# Nanobody substitutions against a PqqD family protein

The target was a PqqD family protein from the Terrabacteria group.

Target sequence: MKLKSSFVTHNTDAEHVMISVDSQAFSGLVRSNSTAAYIVEMLKAGATESQLVGACLERYEVDELEAQAGVAYVLEMLRAIDALDE

Starting nanobody, numbered sequentially: EVQLVESGGGVVQPGGSLRLSCAASGFTIGDHIMYWYRQAAGIERELIASIYGDILELYVDSVKGRFTISRDNSENTMYLQMNSLRAEDTGLYYCAKKAGRGRTLARHASELDYWGQGTLVTVSS

A model of the two together, with the target as the first chain:
């Protein structure tokens, strides 16, 4: 799965934002924490859900259930706004 | 018993600000996806913002950059800060959630199971 190229991210130390530049997709703004932004950035190059969970386990002090739930939620939001190429 | 109670609505001039509250009881607000919807007269309820824990906040185009959703777990309360209000923001504002933990994002009001009674926001000069 990969983030659609029509979605543009803006990440700073203070905030993480994504918008769609395609008027036929979700029309709005998503603000996220740094963890969700990390997942989104990996999706720019493409990743499997298993790869995303593994990356979160290596980067953060979370257990597998927490990583799985966080990744699943981010992916469900991205699918709901049609932001993923799968 | 799940209860949601909105407050903070009122009459404000264009360009003004209001802060809405959604007090929750019967569940822990931080464990759920929480939603703000609004309803103008004669129109279906429309999603305006949602929040899941400290992970994600979603805003529709009509409110992005002007509205901020937040929560306070110690008070079990969700907030909507509304800035730069416009006449088209007039309506009833509802907080809502799905039954159970509701881990999938609702896009339509028909997917939501619990609603507050709403708080009225009137933007007029």
């Amino acid at each position: 799965m990969k983030l659609k190229s029509s979605f543009v991210t803006h990440n700073t130390d203070a905030e993480h934002v994504m918008i769609s530049v395609d008027s036929q997709a979700f029309s709005g703004l998503v603000r996220s924490n740094s963890t969700a932004a990390y997942i989104v950035e990996m999706l720019k190059a493409g990743a499997t859900e298993s790869q995303l969970v593994g990356a979160c386990l290596e980067r953060y002090e979370v257990d597998e259930l927490e990583a799985q739930a966080g990744v699943a939620y981010v992916l469900e939001m991205l699918r709901a706004i049609d932001a993923l190429d799968e | 018993e799940v209860q949601l109670v909105e407050s903070g609505g009122g009459v404000v001039q264009p360009g003004g600000s209001l802060r809405l509250s959604c007090a929750a009881s019967g569940f822990t607000i931080g464990d759920h996806i929480m939603y703000w919807y609004r309803q103008a007269a004669g129109i279906e309820r429309e999603l305006i913002a949602s929040i899941y824990g400290d992970i994600l906040e979603l805003y529709v185009d009509s409110v992005k950059g002007r509205f901020t959703i937040s929560r306070d777990n110690s008070e079990n309360t969700m907030y909507l800060q509304m800035n730069s209000l416009r006449a088209e923001d007039t309506g009833l504002y509802y907080c809502a959630k799905k039954a159970g933990r509701g881990r999938t994002l609702a896009r339509h009001a028909s997917e939501l199971d619990y609603w507050g009674q709403g708080t009225l926001v009137t933007v007029s000069s």

All complexes were modeled, and their binding outcomes were predicted rather than measured.

## 1. Mutant p.Tyr59Asn

Asparagine replaced Tyr59 in the binder's CDR2, which rested against target Leu29 and shared a backbone hydrogen bond with it. With this substitution, predicted binding suffered. No reliable pose emerged, so loss of the ring's nonpolar contact was only a possible cause.

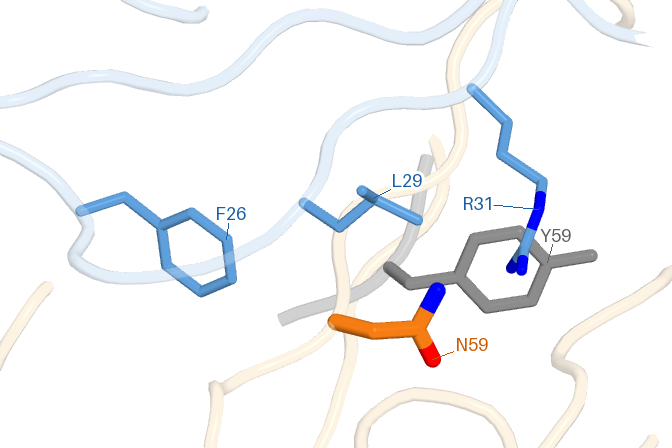
The p.Tyr59Asn site, with the old side chain in gray, the new in orange, and target Phe26, Leu29 and Arg31 in blue. In every panel, a dashed line is a polar contact in that particular model; the discussion ignores those that don't recur across predictions.

## 2. Mutant p.Tyr59Trp

The same tyrosine beside target Leu29 became tryptophan. The change hurt predicted binding severely. The complex could not be modeled with confidence, but aromatic character alone was apparently insufficient, perhaps because the larger ring fitted poorly.

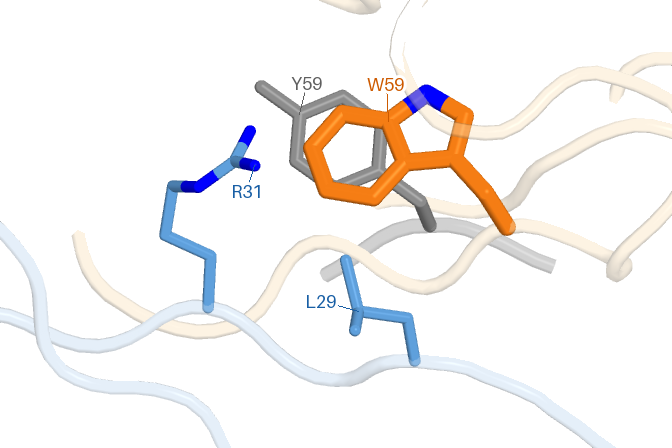
The p.Tyr59Trp site with target Leu29 and Arg31.

## 3. Mutant p.Asp54His

Histidine replaced CDR2 Asp54, which only grazed target Asn33. The mutant was expected to bind about as well as the incumbent, still the starting design, and was set aside. Histidine merely brushed target Asn33 and Tyr73, suggesting that neither side chain contributed much.

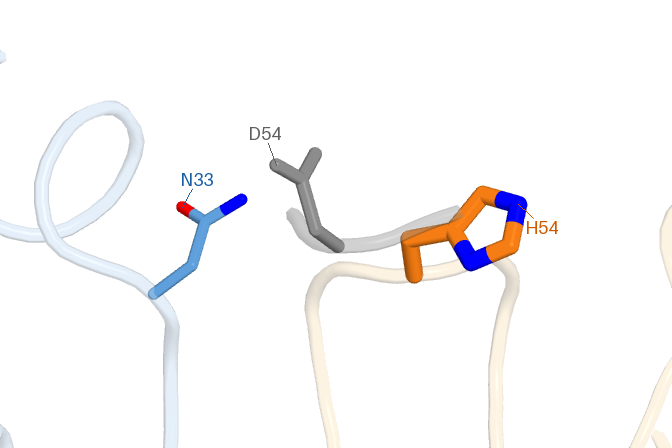
The p.Asp54His site with target Asn33.

## 4. Mutant p.Ile33Ala

The binder's Ile33, a CDR1 residue without persistent target contact, was shortened to alanine. Predicted binding was essentially unaffected, and the incumbent stayed. Alanine also made no lasting contact, which probably explained the tolerance, although binder Tyr59 lost its packing against target Leu29.

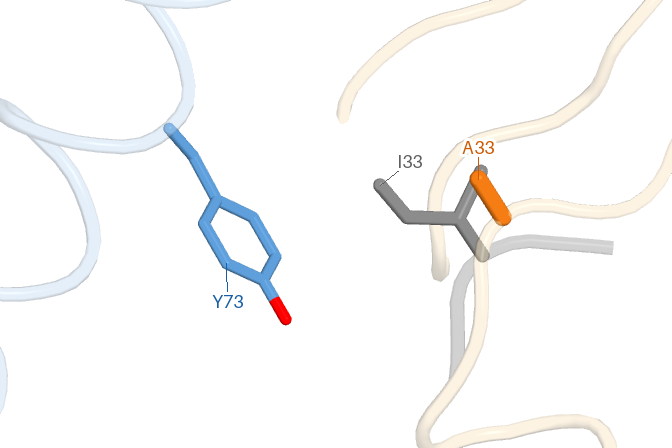
The p.Ile33Ala site with target Tyr73.

## 5. Mutant p.Arg107Lys

Lysine replaced CDR3 Arg107, which hydrogen-bonded to the backbone of target Ala80. The change was roughly neutral for modeled binding and was not kept. Lysine lost that bond and only skimmed target Gln24, Ala25 and Phe26, implying that the bond offered little net benefit.

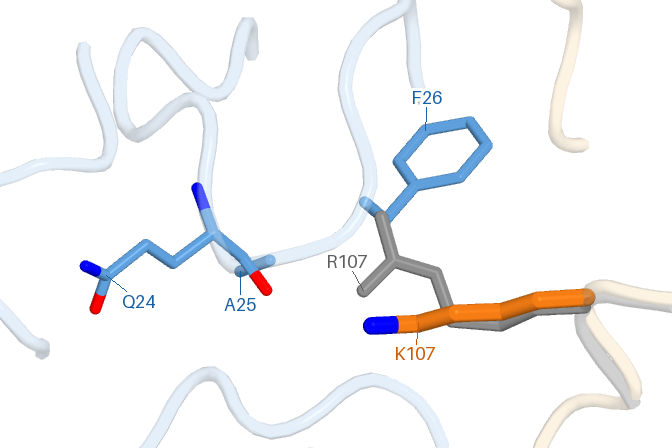
The p.Arg107Lys site with target Gln24, Ala25 and Phe26, the old binder superimposed on the new pose.

## 6. Mutant p.Ile55Asn

CDR2 Ile55, which leaned on target Tyr73 and paired its backbone with that of target Asn33, became asparagine. Predicted binding fell below the incumbent's. Asparagine kept the backbone bond and added packing and a hydrogen bond with target Asn33, but no longer lay against Tyr73. The polar gain apparently did not repay the hydrophobic loss.

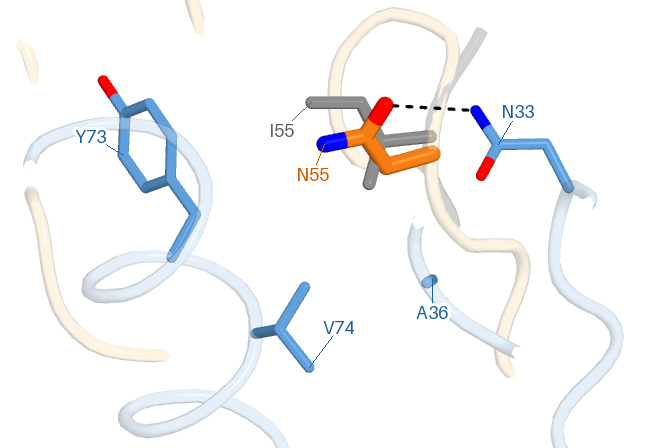
The p.Ile55Asn site with target Asn33, Ala36, Tyr73 and Val74.

## 7. Mutant p.Tyr59Lys

Lysine took the place of binder Tyr59, the packing and backbone partner of target Leu29. Computed binding suffered greatly. No dependable pose was available to explain this, though a flexible, charged chain might have been a poor neighbor for the leucine.

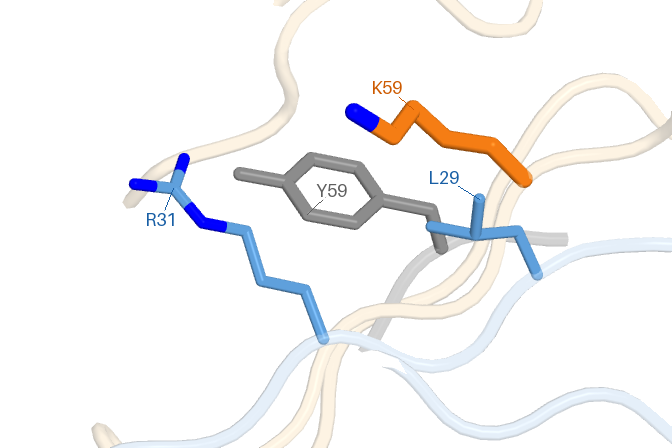
The p.Tyr59Lys site with target Leu29 and Arg31.

## 8. Mutant p.Leu56Tyr

Tyrosine replaced CDR2 Leu56, which sat against Ser32 on a target strand and Met77 on a target helix. The change helped predicted binding, and this mutant became the incumbent. Tyrosine kept both partners, while binder Arg103 took over from Ile55 in contacting target Tyr73. The larger side chain may have better filled the space between strand and helix.

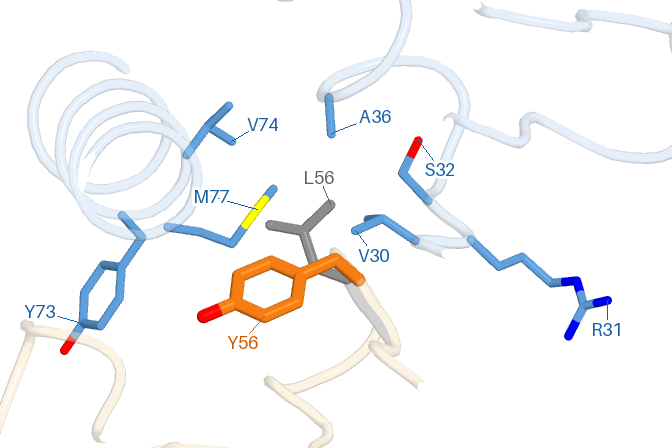
The p.Leu56Tyr site amid target residues including Ser32, Tyr73 and Met77.

## 9. Mutant p.Tyr59Ser

In the new incumbent, Tyr59 still lay against target Leu29 and was reduced to serine. The mutant was predicted to bind less well than the incumbent. The backbone bond survived, and binder Asp61 gained contact with target Gly28, but serine did not pack against Leu29. Backbone pairing therefore seemed to be only part of this position's contribution.

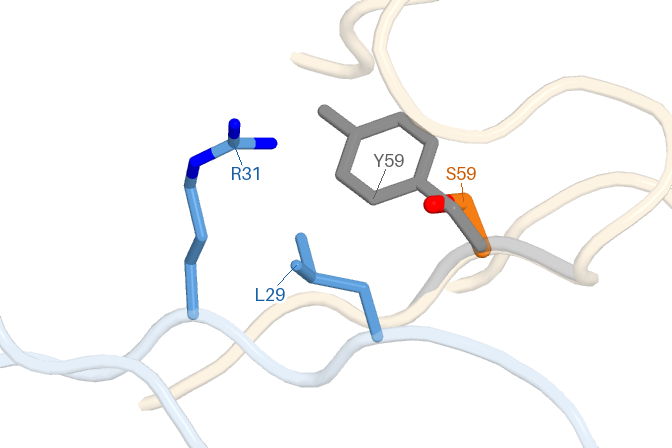
The p.Tyr59Ser site with target Leu29 and Arg31.

## 10. Mutant p.Arg107Leu

Leucine replaced binder Arg107, which now touched target Ala80 and hydrogen-bonded to the backbones of target Ala25 and Ala80. Predicted binding improved greatly, and the substitution joined Tyr56 in the incumbent. Leucine nestled against target Ala25, Phe26 and Ile81. Covering this nonpolar patch probably outweighed losing the hydrogen bonds, along with the contacts of binder Lys64 with target Gly28 and binder Leu105 with target Met77.

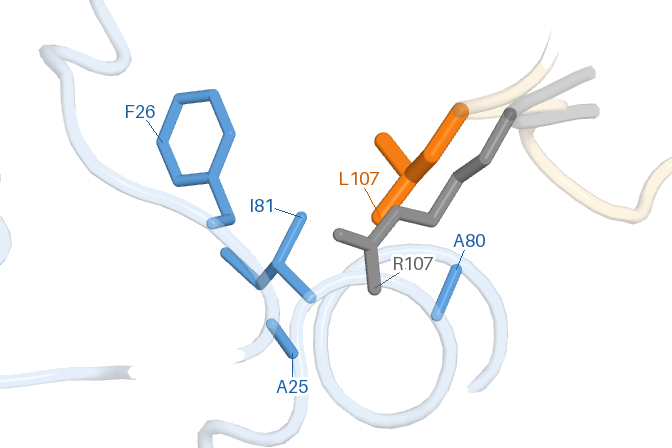
The p.Arg107Leu site with target Ala25, Phe26, Ala80 and Ile81.

## 11. Mutant p.Leu105Lys

CDR3 Leu105, which rested on target Ala80, became lysine. The change badly hurt modeled binding. Lysine formed a backbone hydrogen bond with target Asp82, and binder Ile33 reached target Glu76. However, binder Leu107 traded target Phe26 and Ile81 for Ala80, and binder Arg103 left target Tyr73. The charge may have drawn the loop out of its hydrophobic seat.

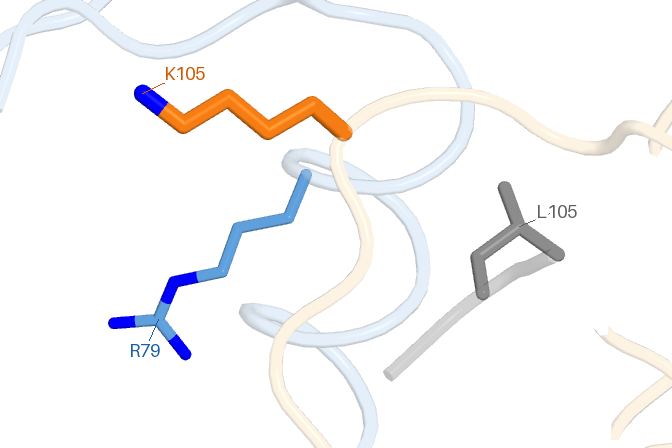
The p.Leu105Lys site with target Arg79, the old binder superimposed on the new pose.

## 12. Mutant p.Asp54Glu

Binder Asp54, whose backbone now hydrogen-bonded to target Asn33, was lengthened to glutamate. Expected binding was about equal to that of the incumbent, which was retained. The bond persisted, plausibly because a backbone interaction depended little on side-chain length.

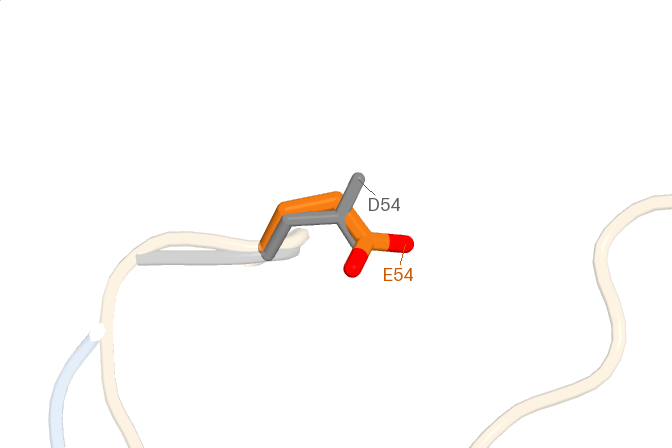
The p.Asp54Glu site, with no target residue near enough to be drawn.

## 13. Mutant p.Leu107Trp

Tryptophan replaced binder Leu107, which contacted target Ala25, Phe26 and Ile81. Predicted binding suffered sharply. Tryptophan kept Phe26 and Ile81, exchanged Ala25 for target Ala80 and hydrogen-bonded to that residue's backbone, while binder Lys64 regained target Gly28. These contacts did not explain so large a decline, though the rigid ring may have suited the patch less well.

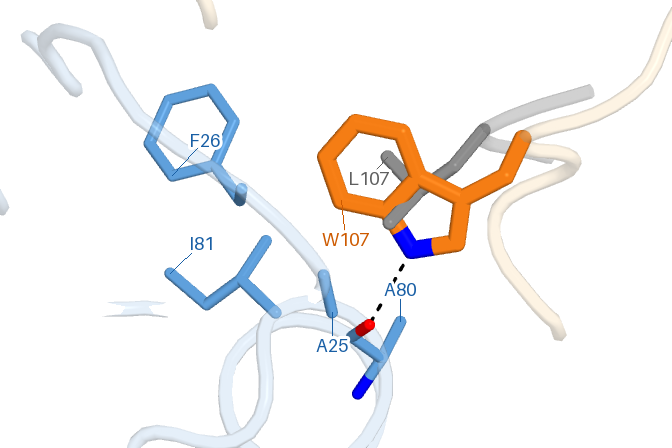
The p.Leu107Trp site with target Ala25, Phe26, Ala80 and Ile81.

## 14. Mutant p.Leu58Gly

CDR2 Leu58, which lay against target Phe26 and Val30, became glycine. The change was very damaging to computed binding, and no trustworthy pose was obtained. Glycine removed a hydrophobic side chain and may also have loosened the segment that paired with the target's strand.

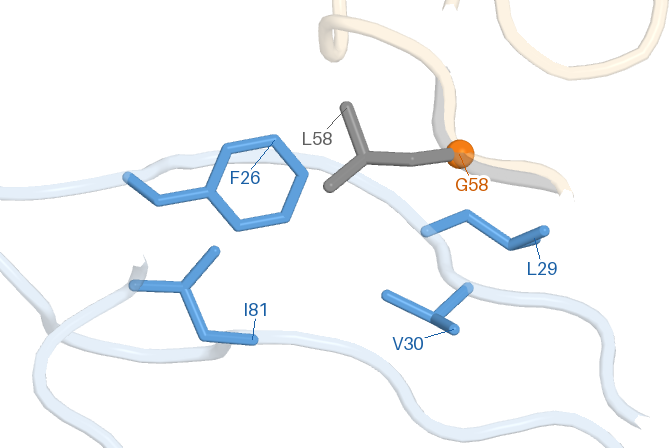
The p.Leu58Gly site with target Phe26, Leu29, Val30 and Ile81, the mutant superimposed on the earlier design's pose.

## 15. Mutant p.Tyr52Ile

Isoleucine replaced CDR2 Tyr52, which packed against target Tyr73. The mutant was predicted to bind far worse than the incumbent. Isoleucine met target Met77 instead, and binder Tyr56 gained target Val30 and Ala36. Meanwhile, binder Arg103, Leu105 and Leu107 lost target Tyr73, Ala80 and Phe26, respectively. The ring at 52 may thus have both engaged the helix and helped position CDR3.

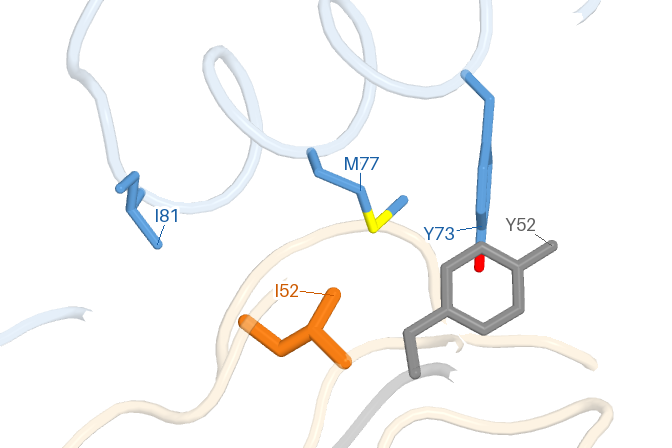
The p.Tyr52Ile site with target Tyr73, Met77 and Ile81.

## 16. Mutant p.Arg103Phe

CDR3 Arg103, which leaned on target Tyr73, became phenylalanine. Predicted binding improved, and the substitution was carried forward with Tyr56 and Leu107. The ring spanned target Ala72, Tyr73 and Glu76, and binder Leu105 recovered target Met77. A flat, nonpolar side chain probably covered this helical surface better than flexible arginine.

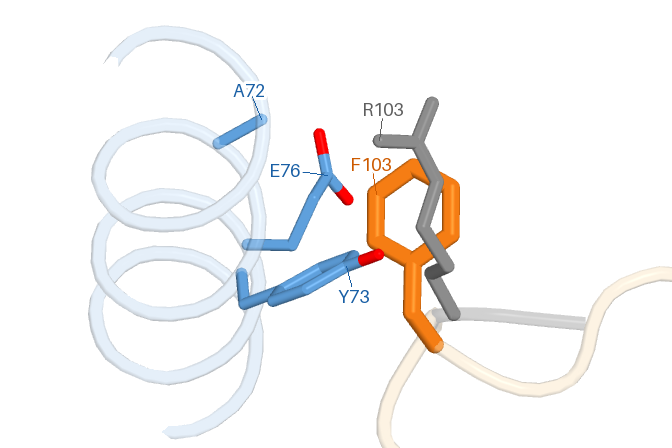
The p.Arg103Phe site with target Ala72, Tyr73 and Glu76.

## 17. Mutant p.Tyr56Phe

Phenylalanine replaced binder Tyr56, removing the hydroxyl from the ring beside target Ser32 and Met77. The change hurt predicted binding. Both contacts remained, but binder Leu105 lost target Met77. The hydroxyl seemed to matter, although no hydrogen bond was identified to explain why.

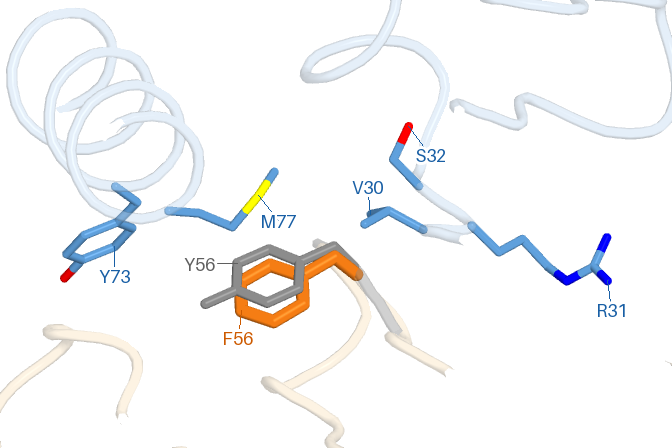
The p.Tyr56Phe site amid target residues including Ser32, Tyr73 and Met77.

## What the predictions favored

The best design was mutant 16, carrying p.Leu56Tyr + p.Arg103Phe + p.Arg107Leu. Its interface was confidently modeled, and it was predicted to bind far better than the start.

Final sequence: EVQLVESGGGVVQPGGSLRLSCAASGFTIGDHIMYWYRQAAGIERELIASIYGDIYELYVDSVKGRFTISRDNSENTMYLQMNSLRAEDTGLYYCAKKAGRGFTLALHASELDYWGQGTLVTVSS

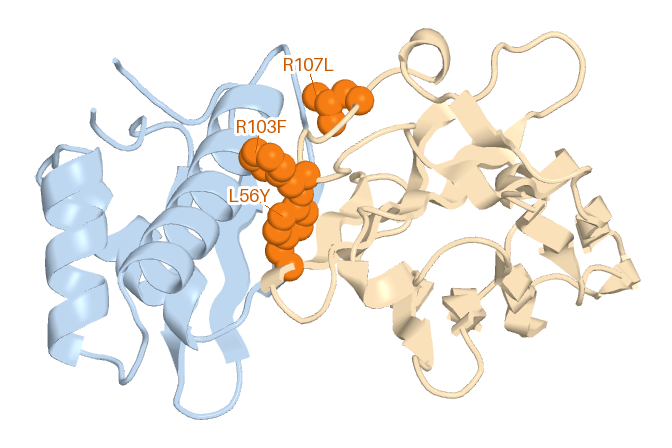
The final complex, with the target in pale blue, the binder in pale orange, and side chains differing from the start as orange spheres.

The predictions favored backbone pairing flanked by well-fitted hydrophobic side chains. Binder Ile55, Glu57, Tyr59 and Asp61 paired with the backbones of target Asn33, Arg31, Leu29 and Ser27, respectively. Glu57 also formed a salt bridge with Arg31, and binder Lys64 rested on Leu29, though neither interaction was tested by substitution.

Toward the target helix bearing Tyr73 and Met77, the preferred binder residues were tyrosine at 52 and 56, phenylalanine at 103 and isoleucine at 55. Leucines at 58, 105 and 107 suited the nonpolar surface around target Phe26, Val30, Ala80 and Ile81. Tyrosine outranked every alternative tried at 59, although only its backbone bond persisted in the final model. Binder positions 33 and 54 tolerated the substitutions tried, without gain.

The predictions disfavored asparagine at 55, lysine at 105, and removal of the ring at 52, the hydroxyl at 56 or the side chain at 58. At 107, they favored a medium-sized aliphatic residue over either a positive charge or a bulky aromatic ring.